Engineer: Which surface does this antibody Fv cover on its target, a bacterial N-acetyltransferase domain-containing protein?

Target: MSLEPPAIPGLRISTDSAEVDLDVVHGFLSRESYWCPDIPRAVVARAVANSLCFSALLDGRQVGFARVVTDRATFAYLADVFVLPEQRGRGISKAIVAAALAHPALRTVRRYMLATADAHGLYAQAGFTALARPERFMERYRPTAYLDPDL

Starting design: VH: EVQLVESGGGLVQPGGSLRLSCAASGFTLSNYIMHWVRQAPGKGLEWVAYIDSRYSLISYADSVKGRFTISADTSKNTAYLQMNSLRAEDTAVYYCARPPGPILFGLNPPNILDLYYWGQGTLVTVSS VL: DIQMTQSPSSLSASVGDRVTITCRASQSVLAFLAWYQQKPGKAPKLLIYSASSLQSGVPSRFSGSRSGTDFTLTISSLQPEDFATYYCQQTLDEHLTFGQGTKVEIK

Predicted starting complex, target first:
């Protein structure tokens, strides 16, 4: 992993869930992301409440996000990594990922995982590789899960 | 050698503000996690906040969230604690503290949250 | 947050006595526990890290041990300079927490 994130003036990475700007995060995930279009706001709020979230704050405004699903002991899944379009190209994604991997409470985690369609280069810099034994991983996928009218 | 010197304490009214400084010498502050820990008179130790300038990470105790801001100025090799909306229960000696050693970017050692180097403390009194 | 319950709150002992202080974590902290000594008017001093590892420069009469979520600081033969307050601290979680302290007084 390239473990040396860029210095970006005015950038702070917060893990306080109260500092998550849910309008920004939900807005991006539901309307801009390729992986969870139309995700309900209440589902995002519940996910934030049950994850270790990393908010990139630039001069107090949220400009990026990552969410780590983790037991803080053995496993971590890195989800929902994004930077707002107007802030891209400044190394903010690298800063977020570096912080998520270096968080002191995660120092016993043996396995970090993620899924990405188009950011393999970014995550390779952080030390991620393709699965060595992909046949050992299985999923149960429900593509219509967010279409439940009771959400 | 490694030295940490706190300053900026004093008497302040409830609802007021105060900025504490932790001047570091003998090491580059931005390579380490820096902590603030407080101790109310006659009471035990309470962790307040830390900053890890290596990764731009900041964490706060619930008792101070929204009121206190930790920061660092690498050009002055100094950490700061901006305290706003002060309350009587914030009355304490405030220490800054640092772990035993740096690590290279990568895996944190088991002792990364241990507090080996301490300053002498600065007293903050919040009273009418 | 992980709560650290320390006992006793105070004790009195004579020079040469074996002194034992205990600390219990509300959930597993593995071995991520530190012990500190604090003398009146001074900053705390790190004695033990990783539950049982003696910090450099600390006398060998100090030792730490762990059984599950229970941690013990032992002073094998109390000396006059050991009059102080002792704190445990879990160092696993980023919201660091300390025990309430144990004041050791010399009879």
């Amino acid at each position: 992993m390239s473990l040396e994130p860029p210095a970006i003036p005015g950038l702070r990475i917060s893990t306080d869930s109260a500092e998550v700007d849910l309008d920004v995060v939900h807005g991006f995930l539901s309307r801009e992301s390729y992986w969870c279009p139309d995700i309900p706001r209440a589902v995002v709020a519940r996910a934030v409440a049950n994850s270790l979230c990393f908010s990139a704050l630039l001069d107090g405004r949220q400009v990026g996000f990552a969410r780590v699903v983790t037991d803080r002991a053995t496993f971590a899944y890195l989800a929902d990594v994004f930077v707002l379009p107007e802030q891209r190209g400044r190394g903010i994604s690298k800063a977020i990922v570096a912080a998520a991997l270096a968080h002191p409470a995660l120092r016993t985690v043996r396995r970090y995982m993620l899924a990405t369609a188009d950011a393999h280069g970014l995550y390779a810099q952080a030390g991620f590789t393709a699965l060595a034994r992909p046949e050992r991983f299985m999923e149960r996928y429900r593509p219509t899960a967010y279409l439940d009218p009771d959400l | 050698e490694v030295q940490l010197v706190e300053s900026g304490g004093g008497l302040v009214q409830p609802g007021g503000s105060l900025r504490l400084s932790c001047a570091a010498s003998g090491f580059t502050l931005s390579n380490y996690i820096m902590h603030w820990v407080r101790q109310a008179p006659g009471k035990g130790l309470e962790w307040v906040a830390y900053i890890d300038s290596r990764y731009s990470l900041i964490s706060y105790a619930d008792s101070v969230k929204g009121r206190f801001t930790i920061s660092a100025d690498t050009s002055k090799n100094t950490a700061y604690l901006q305290m706003n909306s002060l309350r009587a229960e914030d009355t304490a000696v405030y220490y800054c503290a640092r772990p035993p050693g740096p690590i290279l970017f990568g895996l944190n050692p088991p002792n990364i949250l241990d507090l080996y180097y301490w300053g002498q403390g600065t007293l903050v009194t919040v009273s009418s | 947050d992980i709560q650290m319950t320390q006992s006793p709150s105070s004790l009195s002992a004579s020079v040469g006595d074996r002194v034992t202080i205990t600390c219990r974590a509300s959930q597993s902290v593995l071995a991520f526990l530190a012990w500190y000594q604090q003398k009146p008017g001074k900053a705390p001093k790190l004695l033990i890290y990783s539950a049982s590892s003696l910090q450099s420069g600390v006398p060998s009469r100090f030792s730490g041990s762990r059984s599950g979520t229970d941690f013990t600081l032992t002073i094998s033969s109390l000396q006059p300079e050991d009059f102080a307050t002792y704190y445990c601290q879990q160092t696993l979680d980023e919201h660091l927490t300390f025990g309430q302290g144990t004041k050791v007084e010399i009879k």

Analyst: It covers a strand around Ile13, a helix bearing Ala98, Ala99 and Ala102, and the following loop from His103 to Thr108. Target residues have no prefix, H: and L: mark the binder's heavy and light chains, and numbering is sequential along each chain. All structures here are modeled, so every effect on binding is a prediction.

Engineer: H:Leu57 rests against Ile13, Phe54, Ala99 and His103. Is H:Leu57→Asn an improvement or a regression?

Analyst: A large predicted regression. The asparagine cannot be placed reliably, but a polar amide probably suits this mostly hydrophobic patch poorly.

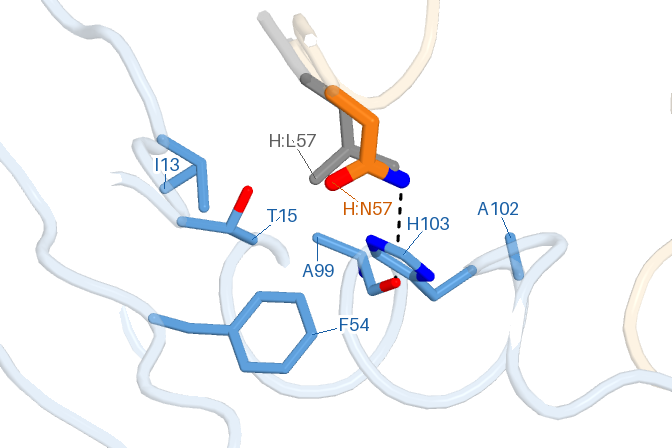
H:Leu57→Asn near Ile13, Phe54, Ala99 and His103, with the old side chain gray, the new one orange and target residues blue. Each close-up shows one of several predicted models, with close polar atoms joined by dashes; the text goes by what most predictions agree on, which may be fewer bonds.

Engineer: H:Tyr55 covers Pro5, Ala98, Ala99 and Ala102. Is the binder worse after H:Tyr55→Asp?

Analyst: Yes, it is predicted to bind far worse. Its pose is uncertain, though replacing a broad ring with a short, charged group likely sacrifices nonpolar packing.

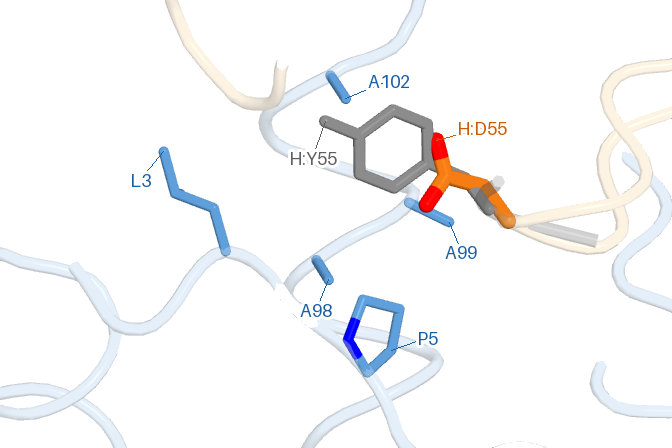
H:Tyr55→Asp laid onto the earlier pose, near Pro5, Ala98, Ala99 and Ala102.

Engineer: H:Ser56 shares a backbone hydrogen bond with Ile13, and H:Asn108 bonds to Ala102's backbone. Would you expect H:Ser56→Pro with H:Asn108→Ser to help?

Analyst: Yes, it should help, and this variant becomes the current lead. Both bonds persist, the serine also meets Arg107, and H:Ile112 reaches Pro104, although H:Leu57 loses some packing. Proline may steady its loop and serine may fit more easily, but neither can be credited alone.

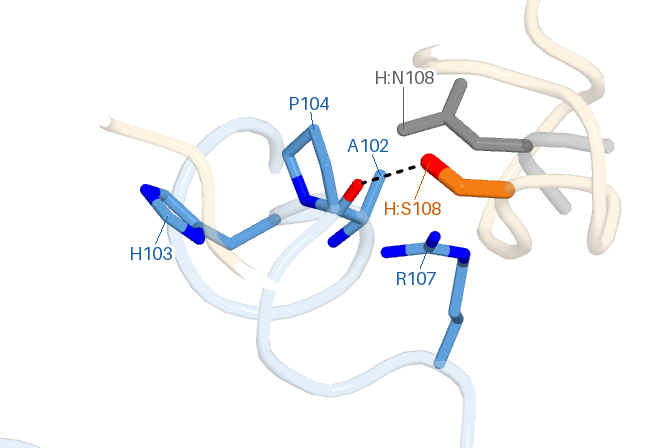
H:Asn108→Ser beside Ala102, His103, Pro104 and Arg107.

Engineer: H:Gly106 grazes Leu101 and Ala102, while H:Ile112 lies against Pro104 and Arg107. How does H:Gly106→Ala with H:Ile112→Met change affinity?

Analyst: It lowers predicted affinity. Alanine contacts Leu101 and Ala126, and methionine keeps isoleucine's partners. Elsewhere, L:Asp93 loses its salt bridge to Arg72 and H:Lys65 its packing against Asp16, which may outweigh the gains.

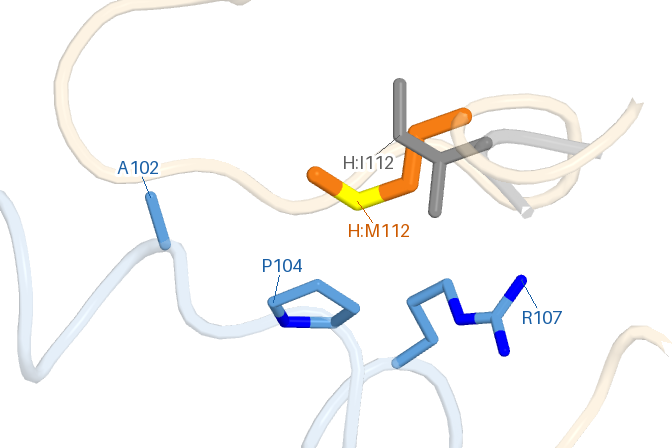
H:Ile112→Met beside Pro104 and Arg107.

Engineer: H:Ile33 only brushes Pro104. Is H:Ile33→Leu an improvement or a regression over the current lead?

Analyst: A predicted improvement, and it carries forward. Leucine touches Pro104 just as lightly, so the contacts do not explain the gain.

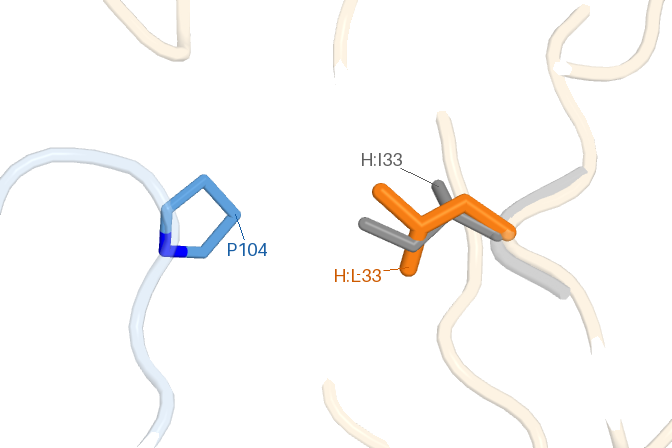
H:Ile33→Leu near Pro104.

Engineer: H:Gly106 still skims Leu101 and Ala102. Is binding worse after H:Gly106→Asp?

Analyst: Yes, modeled binding is worse. Aspartate makes only glancing contact with those residues and Ala126, and H:Ile58 loses its backbone bond to Ile13. A charge is probably unwelcome among these nonpolar neighbors.

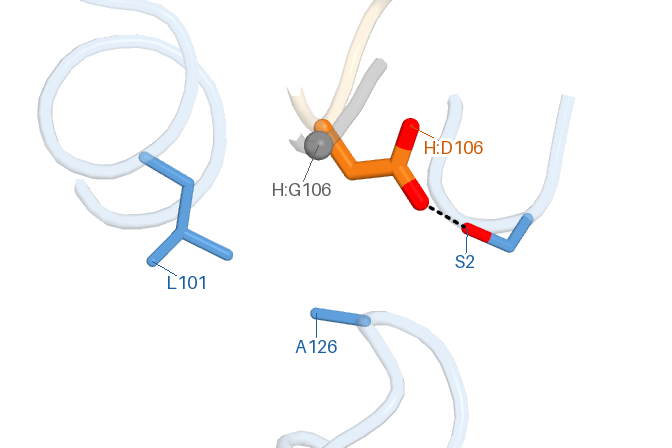
H:Gly106→Asp near Ser2, Leu101 and Ala126.

Engineer: H:Asp52 has no consistent contact with the target. Should H:Asp52→Leu help engagement?

Analyst: Yes, it is expected to help, and it joins the current lead. Leucine itself only grazes Ala102, but H:Leu33 and H:Tyr50 now settle against Pro104, and H:Tyr55 regains Ala102 while leaving Ile13 and Ala95. Removing the charge may let the surrounding residues pack better.

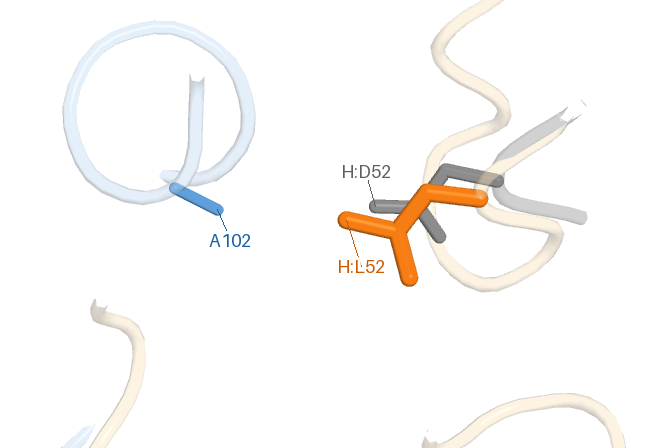
H:Asp52→Leu near Ala102.

Engineer: H:Gly106 now shares a backbone hydrogen bond with Ala102. How does H:Gly106→Thr change affinity?

Analyst: Predicted affinity falls sharply. That bond disappears, threonine scarcely reaches Ala126, and H:Leu107 leaves Leu101. The loop probably needs glycine's small size or backbone freedom to approach the helix.

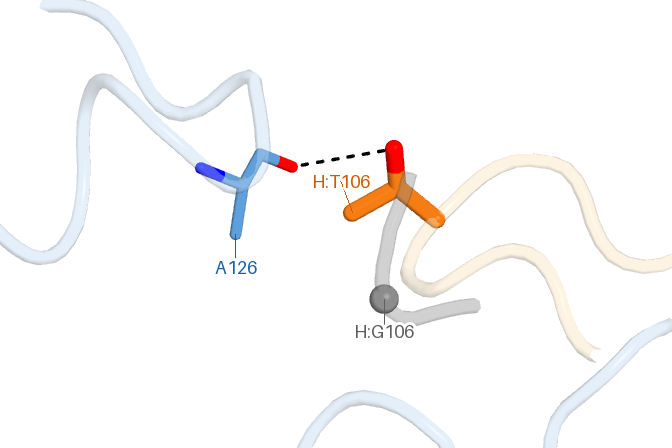
H:Gly106→Thr near Ala126, with the old binder laid onto the new pose.

Engineer: H:Ser108 bonds to Ala102's backbone and leans on Arg107. Is H:Ser108→Phe an improvement or a regression?

Analyst: A large regression in computed binding. The ring contacts Ala102, His103 and Arg107, but serine's hydrogen bond goes, as does the one from H:Pro110's backbone to Arg107. Added bulk apparently cannot replace them.

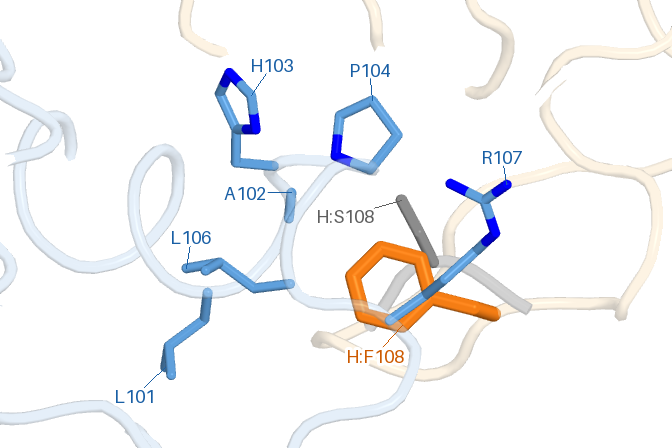
H:Ser108→Phe beside Ala102, His103 and Arg107.

Engineer: H:Arg54 lightly touches Glu4 and Pro5, and H:Gly106 bonds to Ala102. Is the binder worse after H:Arg54→Pro with H:Gly106→His?

Analyst: Yes, it is predicted to bind worse. Proline grazes Pro5, while histidine contacts Leu3 and Leu101 and bonds to Leu3's backbone. Losing the Ala102 bond and some Pro104 packing may cost more, though either substitution could be responsible.

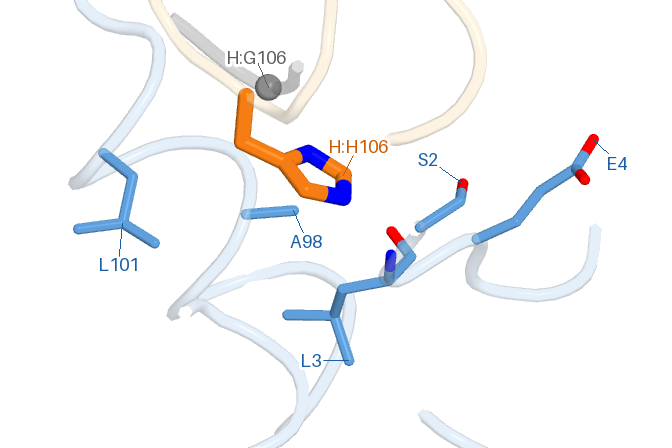
H:Gly106→His near Leu3, Ala98 and Leu101.

Engineer: Given H:Ser108's bond to Ala102 and contact with Arg107, would you expect H:Ser108→Leu to help?

Analyst: No, I expect it to hinder engagement greatly. Leucine touches both residues but loses the hydrogen bond. As with phenylalanine, this suggests the site prefers a small hydrogen-bond donor.

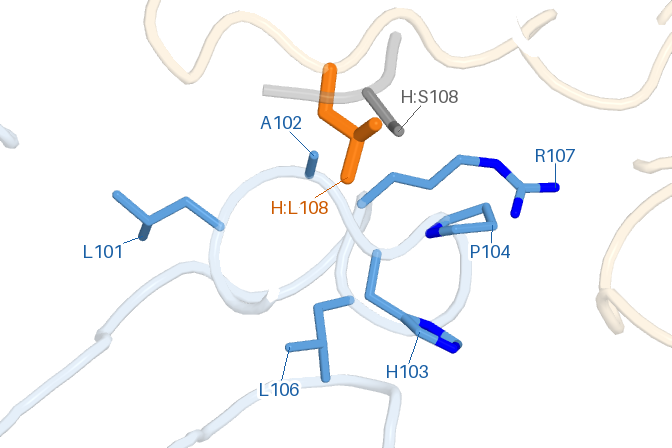
H:Ser108→Leu beside Ala102 and Arg107.

Engineer: H:Ile58 lies along Arg12 and pairs its backbone with Ile13's, while H:Pro109 brushes Arg107. How does H:Ile58→Phe with H:Pro109→Gly change affinity?

Analyst: Computed affinity drops steeply. Phenylalanine keeps Arg12 but loses the Ile13 bond, glycine makes no lasting contact, and H:Ser108 loses its Ala102 bond. Disturbed strand pairing and a looser loop could both contribute.

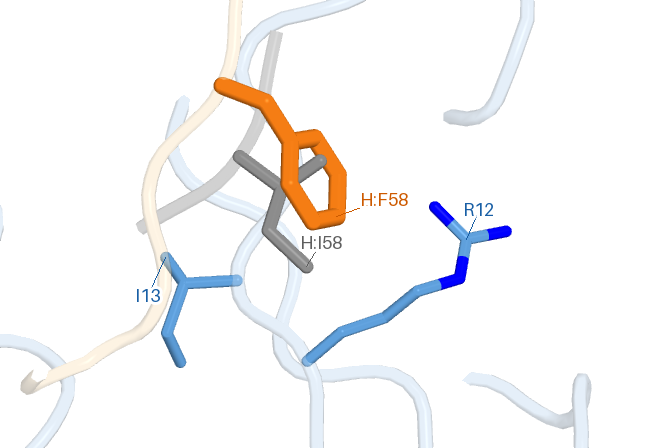
H:Ile58→Phe beside Arg12 and Ile13.

Engineer: In the current lead, H:Phe105 only just reaches Met1 and Ser2. Is H:Phe105→Tyr an improvement or a regression?

Analyst: Neither; it is predicted to perform on par, so phenylalanine stays. Tyrosine makes the same faint contacts, and its hydroxyl seems to add nothing.

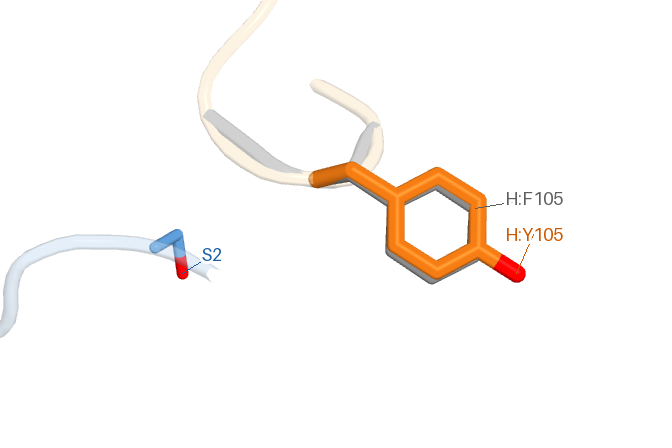
H:Phe105→Tyr near Ser2.

Engineer: H:Leu33 sits against Pro104, and H:Leu107 against Leu101. Is binding worse after H:Leu33→Glu with H:Leu107→Tyr?

Analyst: Yes, far worse in the predictions. Glutamate merely skims Pro104, and tyrosine only grazes Leu101 and Ala126. L:Asp93 regains its Arg72 salt bridge, but that apparently cannot offset the lost hydrophobic packing. Each substitution's share is unknown.

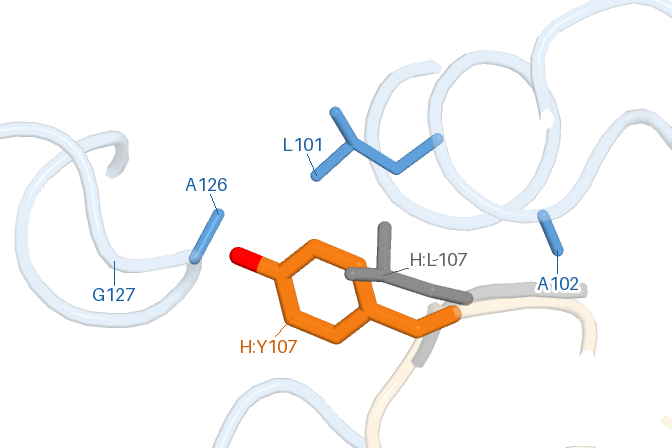
H:Leu107→Tyr near Leu101 and Ala126.

Engineer: L:Phe32 lies across Arg107 and Thr108. Would L:Phe32→Ile help engagement?

Analyst: No, it is expected to hinder it severely. Isoleucine hardly reaches either residue, probably because it lacks the length and flat face that a ring offers arginine.

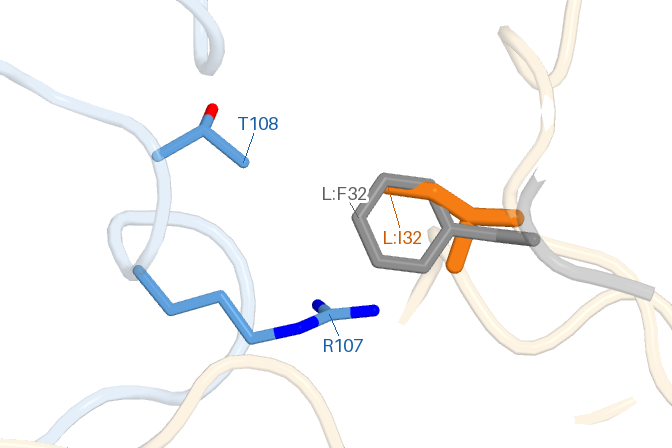
L:Phe32→Ile beside Arg107 and Thr108.

Engineer: H:Leu113 contacts Pro104 and Arg107. What does H:Leu113→Val do to affinity?

Analyst: It greatly lowers modeled affinity. Valine keeps Arg107 but seems too short for Pro104, and packing against Ile13, Leu101 and Ala102 is lost elsewhere.

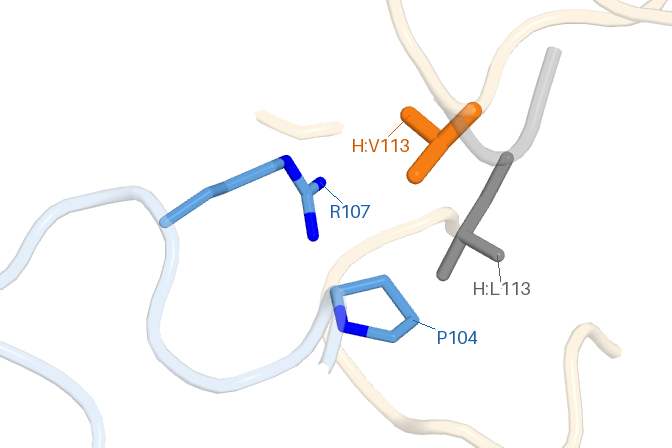
H:Leu113→Val beside Pro104 and Arg107.

Engineer: H:Pro109 has only slight contact with Arg107. Is H:Pro109→Ile an improvement or a regression?

Analyst: A large predicted regression. Isoleucine brushes Arg107 too, but H:Leu107 leaves Leu101 and H:Ser108 loses its Ala102 bond. The variant with glycine here shows those losses as well, suggesting that proline holds its neighbors in position.

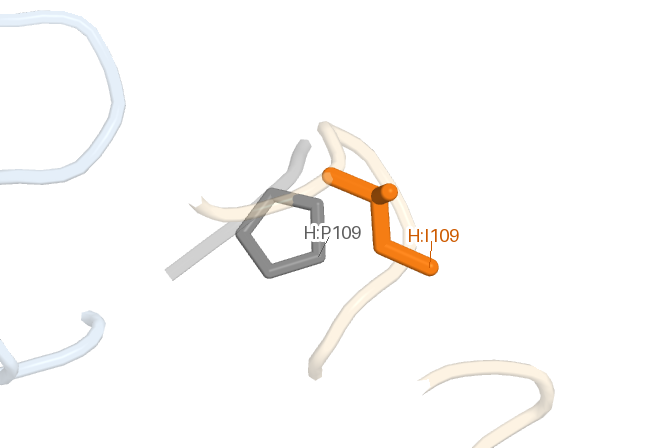
H:Pro109→Ile, with no target residue close enough to be drawn.

Engineer: Which design comes out best overall?

Analyst: The one carrying H:Ile33→Leu, H:Asp52→Leu, H:Ser56→Pro and H:Asn108→Ser. It is predicted to bind far better than the start, with a confidently modeled interface.

Final design: VH: EVQLVESGGGLVQPGGSLRLSCAASGFTLSNYLMHWVRQAPGKGLEWVAYILSRYPLISYADSVKGRFTISADTSKNTAYLQMNSLRAEDTAVYYCARPPGPILFGLSPPNILDLYYWGQGTLVTVSS VL: DIQMTQSPSSLSASVGDRVTITCRASQSVLAFLAWYQQKPGKAPKLLIYSASSLQSGVPSRFSGSRSGTDFTLTISSLQPEDFATYYCQQTLDEHLTFGQGTKVEIK

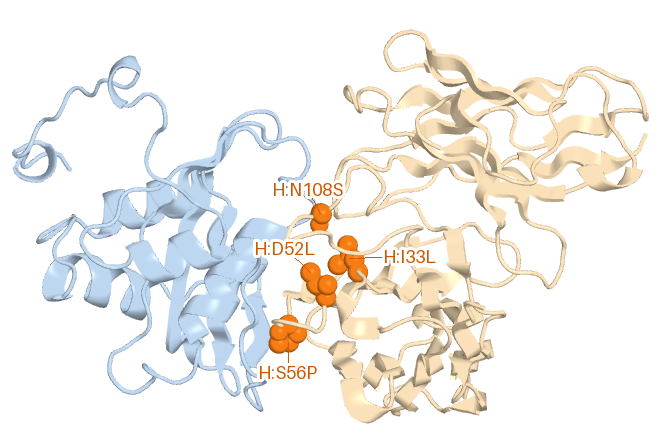
The final complex, with the target pale blue, the binder pale orange and side chains that differ from the start as orange spheres.

Engineer: What does this target want from a binder?

Analyst: The predictions favor nonpolar packing anchored by backbone hydrogen bonds. In CDR-H2, H:Pro56 and H:Ile58 pair with Ile13's backbone, hydrophobic H:Leu57 fills the patch by Phe54, and aromatic H:Tyr55 covers the helix's alanines.

In CDR-H3, they favor H:Gly106 and the small donor H:Ser108, both bonded to Ala102, with H:Leu107 against Leu101 and H:Pro109 probably shaping the loop. Pro104 is best surrounded by hydrophobic side chains from H:Leu33, H:Tyr50, H:Ile112 and H:Leu113, apparently helped by uncharged H:Leu52. Arg107 takes the ring of L:Phe32 and backbone bonds from H:Pro110, L:Thr91 and L:Leu92.

The predictions argue against charged or polar replacements on the nonpolar patches, adding a side chain at H:Gly106, bulky hydrophobic groups at H:Ser108, replacing H:Pro109, and shrinking H:Leu113 or L:Phe32. They also disfavor extra contact that comes at the cost of the hydrogen bonds to Ala102.